# Designing a minibinder for a winged helix-turn-helix regulator

The target is a winged helix-turn-helix transcriptional regulator from Pseudomonadota.

Target sequence: MAARASNEDGIDCGAVAVCTCLGLRRVGRMATQIFDTHLQPAGLTTGQFGLLTQIYANSAAGSPLTMKALSNAVGMDPTTLNRTLKPLESESLIRTAQDANDRRARCIRITAAGKKRLARAMPMWRAADEEFRRTVGADTKLLLTGLLGLATQKLRKSE

Starting binder: DGRLFRRLLREVLRENRRVLRGESYPAARRFGRRFYRRAARVRDPDQRALLEHAMDAVLAEAAAR

The two are predicted to dock like this:
Amino acid sequence: MAARASNEDGIDCGAVAVCTCLGLRRVGRMATQIFDTHLQPAGLTTGQFGLLTQIYANSAAGSPLTMKALSNAVGMDPTTLNRTLKPLESESLIRTAQDANDRRARCIRITAAGKKRLARAMPMWRAADEEFRRTVGADTKLLLTGLLGLATQKLRKSE
Amino acid sequence: DGRLFRRLLREVLRENRRVLRGESYPAARRFGRRFYRRAARVRDPDQRALLEHAMDAVLAEAAAR
């Protein structure tokens, strides 16, 4: 009975149980809960914090940041990126403008209010990062960081 | 060649713990320079990149403290 279970239907539940993609999604959701909880008093989700940080970095360098460049930098499709940016723009944390020299290009910059919100969020982000490290262990966190860097590098080169 | 990779992996994990316990940024940078030179001798490019990403993270932590 048990020996003839799921494999007769061509369904390998054992192989799916160790699927890397599903595992990454599960760990990502669990880590996001930790970070969202810590960031909540700043009124930012983890995704919003990450977007503001990326936009800030480009504004500080004096470079205009296009929607395409931001999409590529954060690994987010343009439709999802637009939806995620809308609350930030409605709170005046970012501003978009048409490029004066190219009407098809939209550029994004952080506002003074956005910088202030990000600065307030930074210690909350650090506390979340410390809780994550304590929860999974310093060695596990470092190994995960290294593997994520390698995997990201390999996935970008295959494009 | 797997022995070098495993040794360097243990070393970067130990350096991470030292940084978390308060090792200075200049000391971490000196360790990092030697570490990257030794990691360059790891023939498998994926193992080499993993070691480099891990050391990058250790240095980022040290710089933030």

Every structure and binding outcome here is computed rather than measured.

## A57L

What happens to binding in the A57L candidate?

Result: It is predicted to stay put. With either alanine or leucine at this helix 3 position, the binder cannot be placed reliably on the target. The starting design remains the incumbent.

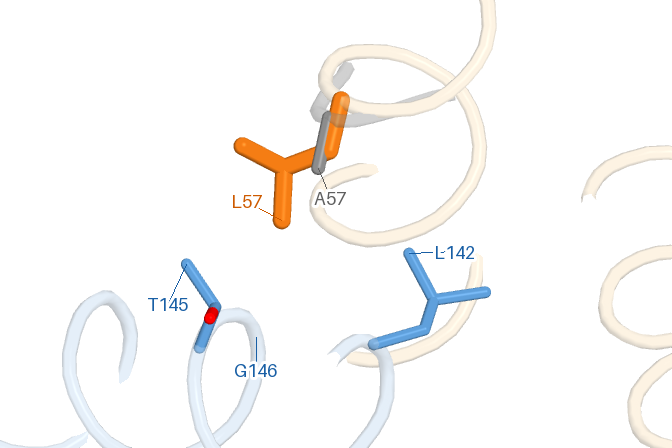
A57L is shown near target Leu142, Thr145 and Gly146, with the old side chain gray, the new one orange and target residues blue. The close-ups each come from a single predicted structure, whose polar contacts are dashed; some don't hold up in repeat predictions, and the text doesn't count them.

## L13T/H53D

Does L13T/H53D make the binder bind better?

Result: No, predicted binding is worse, and the incumbent stays. Helix 1 trades leucine for a smaller, polar threonine, and helix 3 gains an acid. Neither design docks convincingly, so contacts cannot explain the decline.

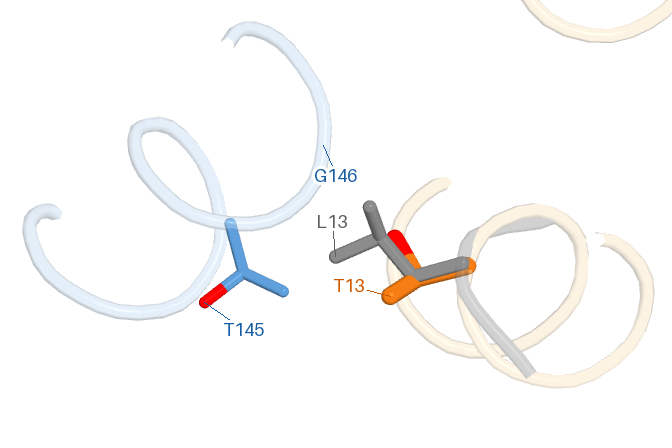
L13T is shown near target Thr145 and Gly146, with the old binder laid onto the new pose.

## L50F

Does L50F make this binder stickier?

Result: Yes, it is predicted to be stickier and becomes the incumbent. A credible pose appears, with Phe50 of helix 3 resting against target Leu143, Gly146 and Leu147. Glycine's lack of a side chain probably leaves room for a broad ring between the leucines.

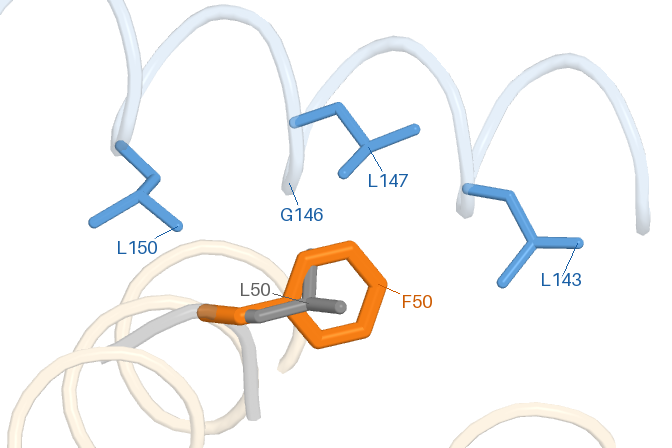
L50F is shown with target Leu143, Gly146, Leu147 and Leu150.

## L20F/V58I

Is L20F/V58I favorable or unfavorable for binding?

Result: Unfavorable, by prediction, so neither swap is kept. In the incumbent, Leu20 of helix 1 lies against target Arg133, and Val58 of helix 3 against target Leu142. Enlarging both makes the pose uncertain, perhaps through crowding at either site.

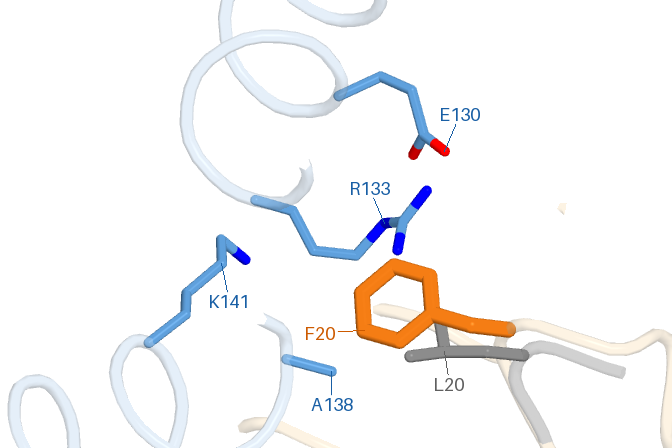
L20F is shown with target Glu130, Arg133, Ala138 and Lys141.

## R41G/D44N

Would you keep R41G/D44N or drop it?

Result: Keep it; predicted binding improves, making this the incumbent. The swaps remove a positive charge from helix 2 and a negative one from the following loop. Neither position touches the target consistently, before or after, so contacts leave the gain unexplained.

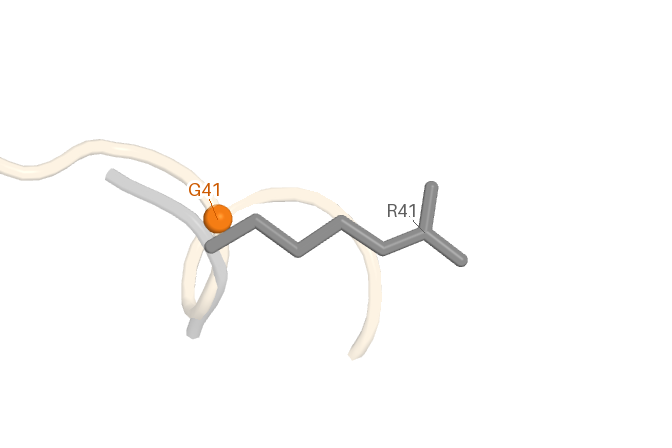
R41G is shown with no target residue close enough to draw.

## H53S

Is H53S harmful or helpful to the complex?

Result: Very harmful in the prediction, and it is discarded. The binder's His53, on helix 3, covers target Gly146, Gly149 and Leu150 and hydrogen-bonds to Gln153. With serine, no dependable pose remains; it is probably too short to do either job.

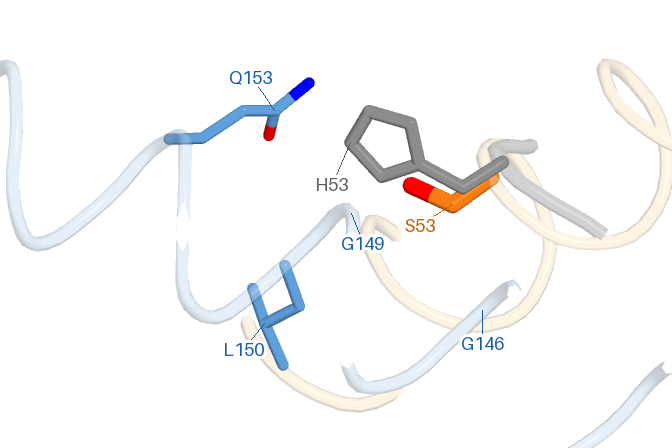
H53S is shown with target Gly146, Gly149, Leu150 and Gln153.

## L13Q/A49L

What happens to binding with L13Q/A49L?

Result: It likely goes down, so the incumbent stands. Binder Leu13 nestles against target Asp139, Leu142 and Leu143, which polar Gln13 only grazes. On helix 3, Leu49 meets target Leu150 and Gln153 more fully than alanine does. The loss at 13 may outweigh that gain, though neither swap is tested alone.

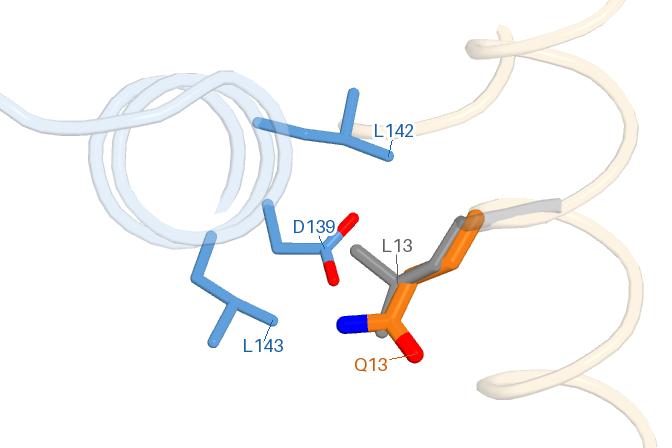
L13Q is shown with target Asp139, Leu142 and Leu143.

## L20S

Does L20S improve binding?

Result: No, predicted binding is far worse, and Leu20 stays. With serine, the binder has no trustworthy placement. Leucine plausibly suits the hydrocarbon stretch of target Arg133, which a short, polar side chain cannot cover.

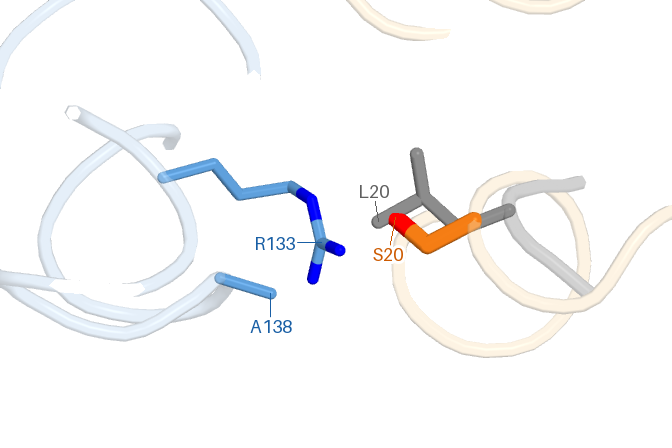
L20S is shown with target Arg133 and Ala138.

## A54M

Is the binder stickier with A54M?

Result: Yes, it is predicted to be much stickier and takes over as incumbent. On helix 3, Ala54 reaches only target Leu142, while Met54 also reaches Leu143. The long, flexible, nonpolar side chain probably fills space beside these leucines, even though binder Val12 loses contact with Leu142.

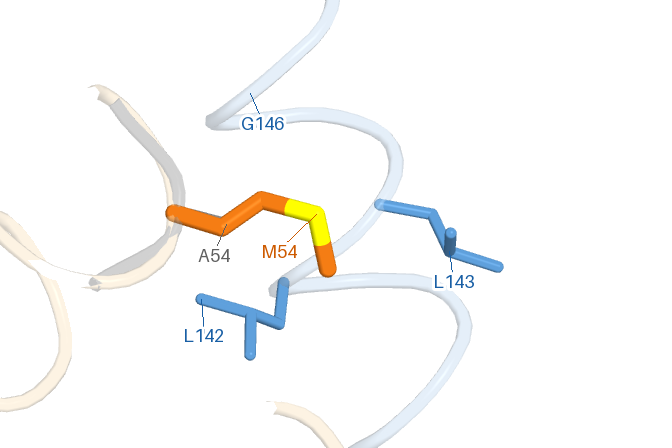
A54M is shown with target Leu142, Leu143 and Gly146.

## H53S with Met54 present

Is H53S favorable or unfavorable in this background?

Result: Strongly unfavorable, as modelled, so His53 is retained. Here it lies across target Gly146, Gly149 and Leu150, hydrogen-bonding to Gln153 and the Gly149 backbone. Ser53 merely brushes Gly146, and Met54 apparently cannot compensate.

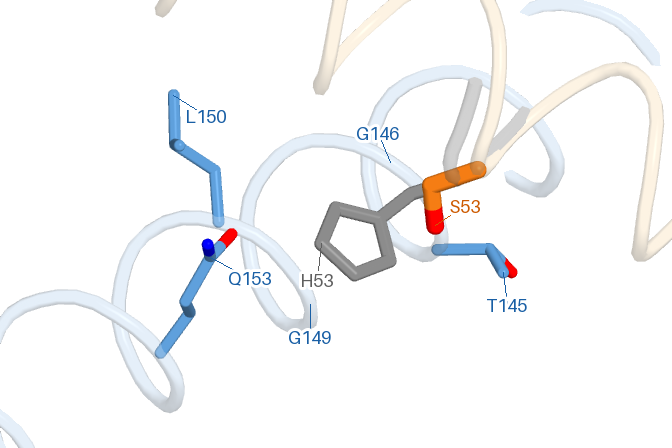
H53S is shown with target Thr145, Gly146, Gly149, Leu150 and Gln153.

## L13Y/L20E

Would you keep or drop L13Y/L20E?

Result: Drop it; predicted binding suffers badly. Yet binder Tyr13 preserves leucine's contacts with target Asp139, Leu142 and Leu143, and Glu20 stays against target Arg133 while adding a salt bridge. Binder Ala57 also gains contact with target Thr145. These contacts do not explain the fall, though burying polar groups may be costly.

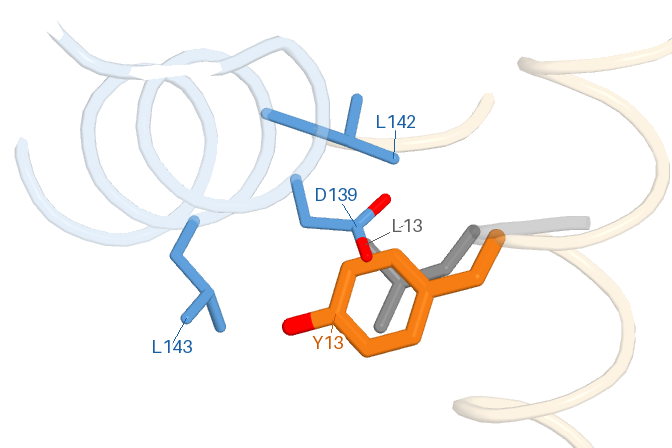
L13Y is shown with target Asp139, Leu142 and Leu143.

## F50Y

Does F50Y harm or help the complex?

Result: It is predicted to harm it, so Phe50 stays. Tyr50 keeps the contacts with target Gly146 and Leu147, and both touches Leu143 and hydrogen-bonds to its backbone. Binder Leu9 gains contact with Leu143, while binder Asp46 loses target Leu150. The new bond may not repay the cost of taking a hydroxyl out of water.

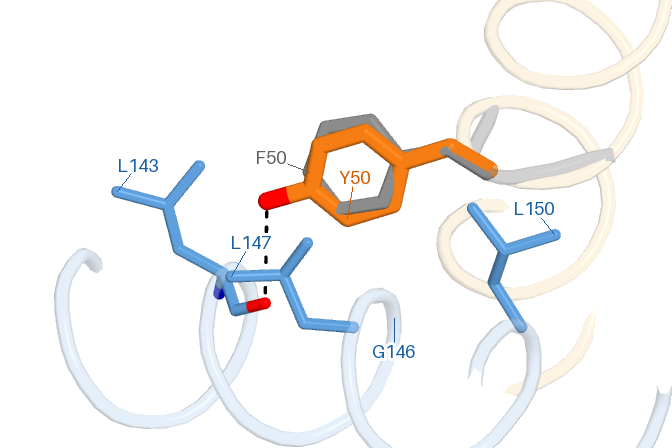
F50Y is shown with target Leu143, Gly146, Leu147 and Leu150.

## L13R/F50S

Which way does binding move with L13R/F50S?

Result: It likely drops sharply, and the incumbent holds. Binder Arg13 forms a salt bridge with target Asp139 but abandons Leu142 and Leu143, while Ser50 only skims target Gly146 and Leu147. Other contacts shift both ways: binder Val12 gains target Leu142, for example, as Val58 loses it. The charge pair seems a poor substitute for the lost nonpolar coverage.

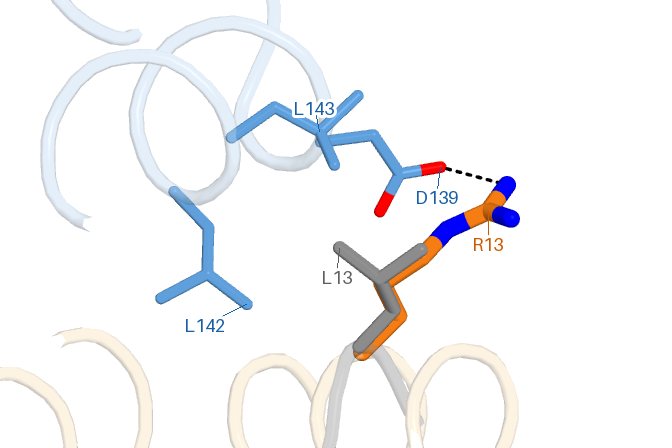
L13R is shown with target Asp139, Leu142 and Leu143.

## A27S

Does A27S give better binding?

Result: No, predicted binding stays about the same, and the incumbent is unchanged. Neither alanine nor serine at this helix 2 position has a lasting target contact, which may be why the hydroxyl matters little.

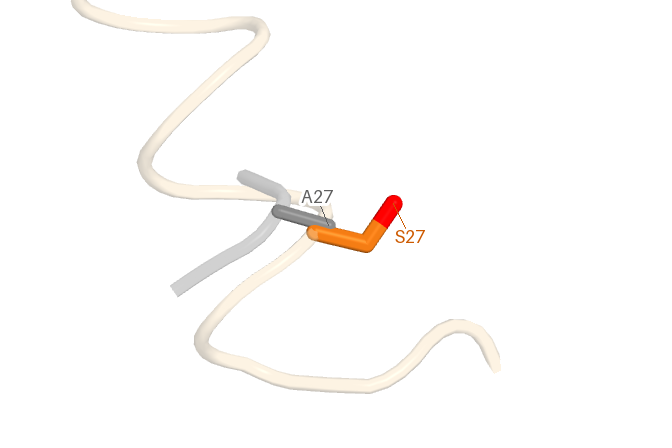
A27S is shown with no target residue near enough to draw.

## L9V/A64S

Does L9V/A64S make the binder stickier?

Result: Yes, stickier by prediction, and it becomes the incumbent. On helix 1, Val9 grazes target Leu143 just as leucine does. On helix 3, Ser64 gives up alanine's faint contact with target Arg126. Binder Val12 regains target Leu142, which may help, but neither swap can be credited alone.

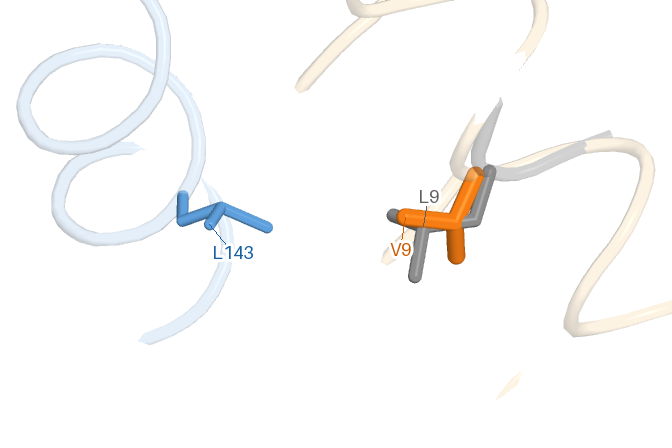
L9V is shown with target Leu143.

## F50L/H53A

Is F50L/H53A favorable or unfavorable?

Result: Strongly unfavorable in the prediction, so it is set aside. Binder Leu50 still meets target Gly146 and Leu147, but Ala53 hardly reaches Gly146 and loses Gly149 and the hydrogen bond to Gln153. Binder Val12 and Leu13 also slip off target Leu142 and Leu143, respectively. Losing histidine is a likely contributor, given H53S, though both swaps may matter.

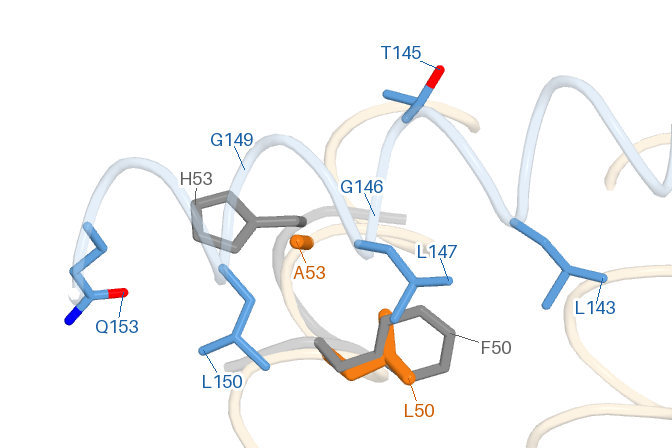
F50L/H53A is shown with target Leu143, Thr145, Gly146, Leu147, Gly149, Leu150 and Gln153.

## The resulting design

The best candidate carries L9V/R41G/D44N/L50F/A54M/A64S. It has a confidently modelled interface and is predicted to bind far better than the starting design.

Final binder: DGRLFRRLVREVLRENRRVLRGESYPAARRFGRRFYRRAAGVRNPDQRAFLEHMMDAVLAEAASR

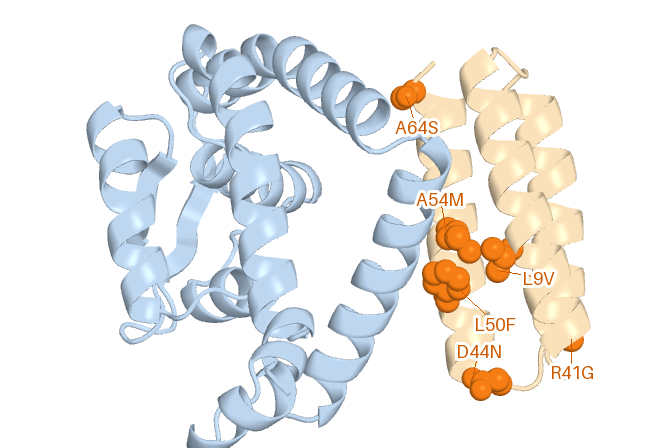
The whole complex is shown with the target pale blue, the binder pale orange and the side chains that differ from the start as orange spheres.

## What this target wants

The predictions favor a binder whose helices 1 and 3 cover the target's helical, leucine- and glycine-rich surface. Binder position 50 does best with phenylalanine over target Gly146 and Leu147, and position 54 with a long nonpolar methionine against Leu142 and Leu143. Position 53 favors histidine, whose ring can cover target Gly146 and Gly149 while hydrogen-bonding to Gln153.

Leucine fares best at binder positions 13 and 20, although the alternatives at 13 all come with a second swap. Binder Val12, Asn16 and Val58 surround target Leu142, while Arg17 and Asp46 form salt bridges with target Asp139 and Lys154, respectively. Binder Glu61 near target Asp129, and Arg65 near target Arg133, are possible repulsions that remain untested.

The predictions argue against shrinking His53 or Leu20, adding a hydroxyl to Phe50, or trading nonpolar contacts for polar ones. Even with a new salt bridge or hydrogen bond, such trades lower predicted binding here.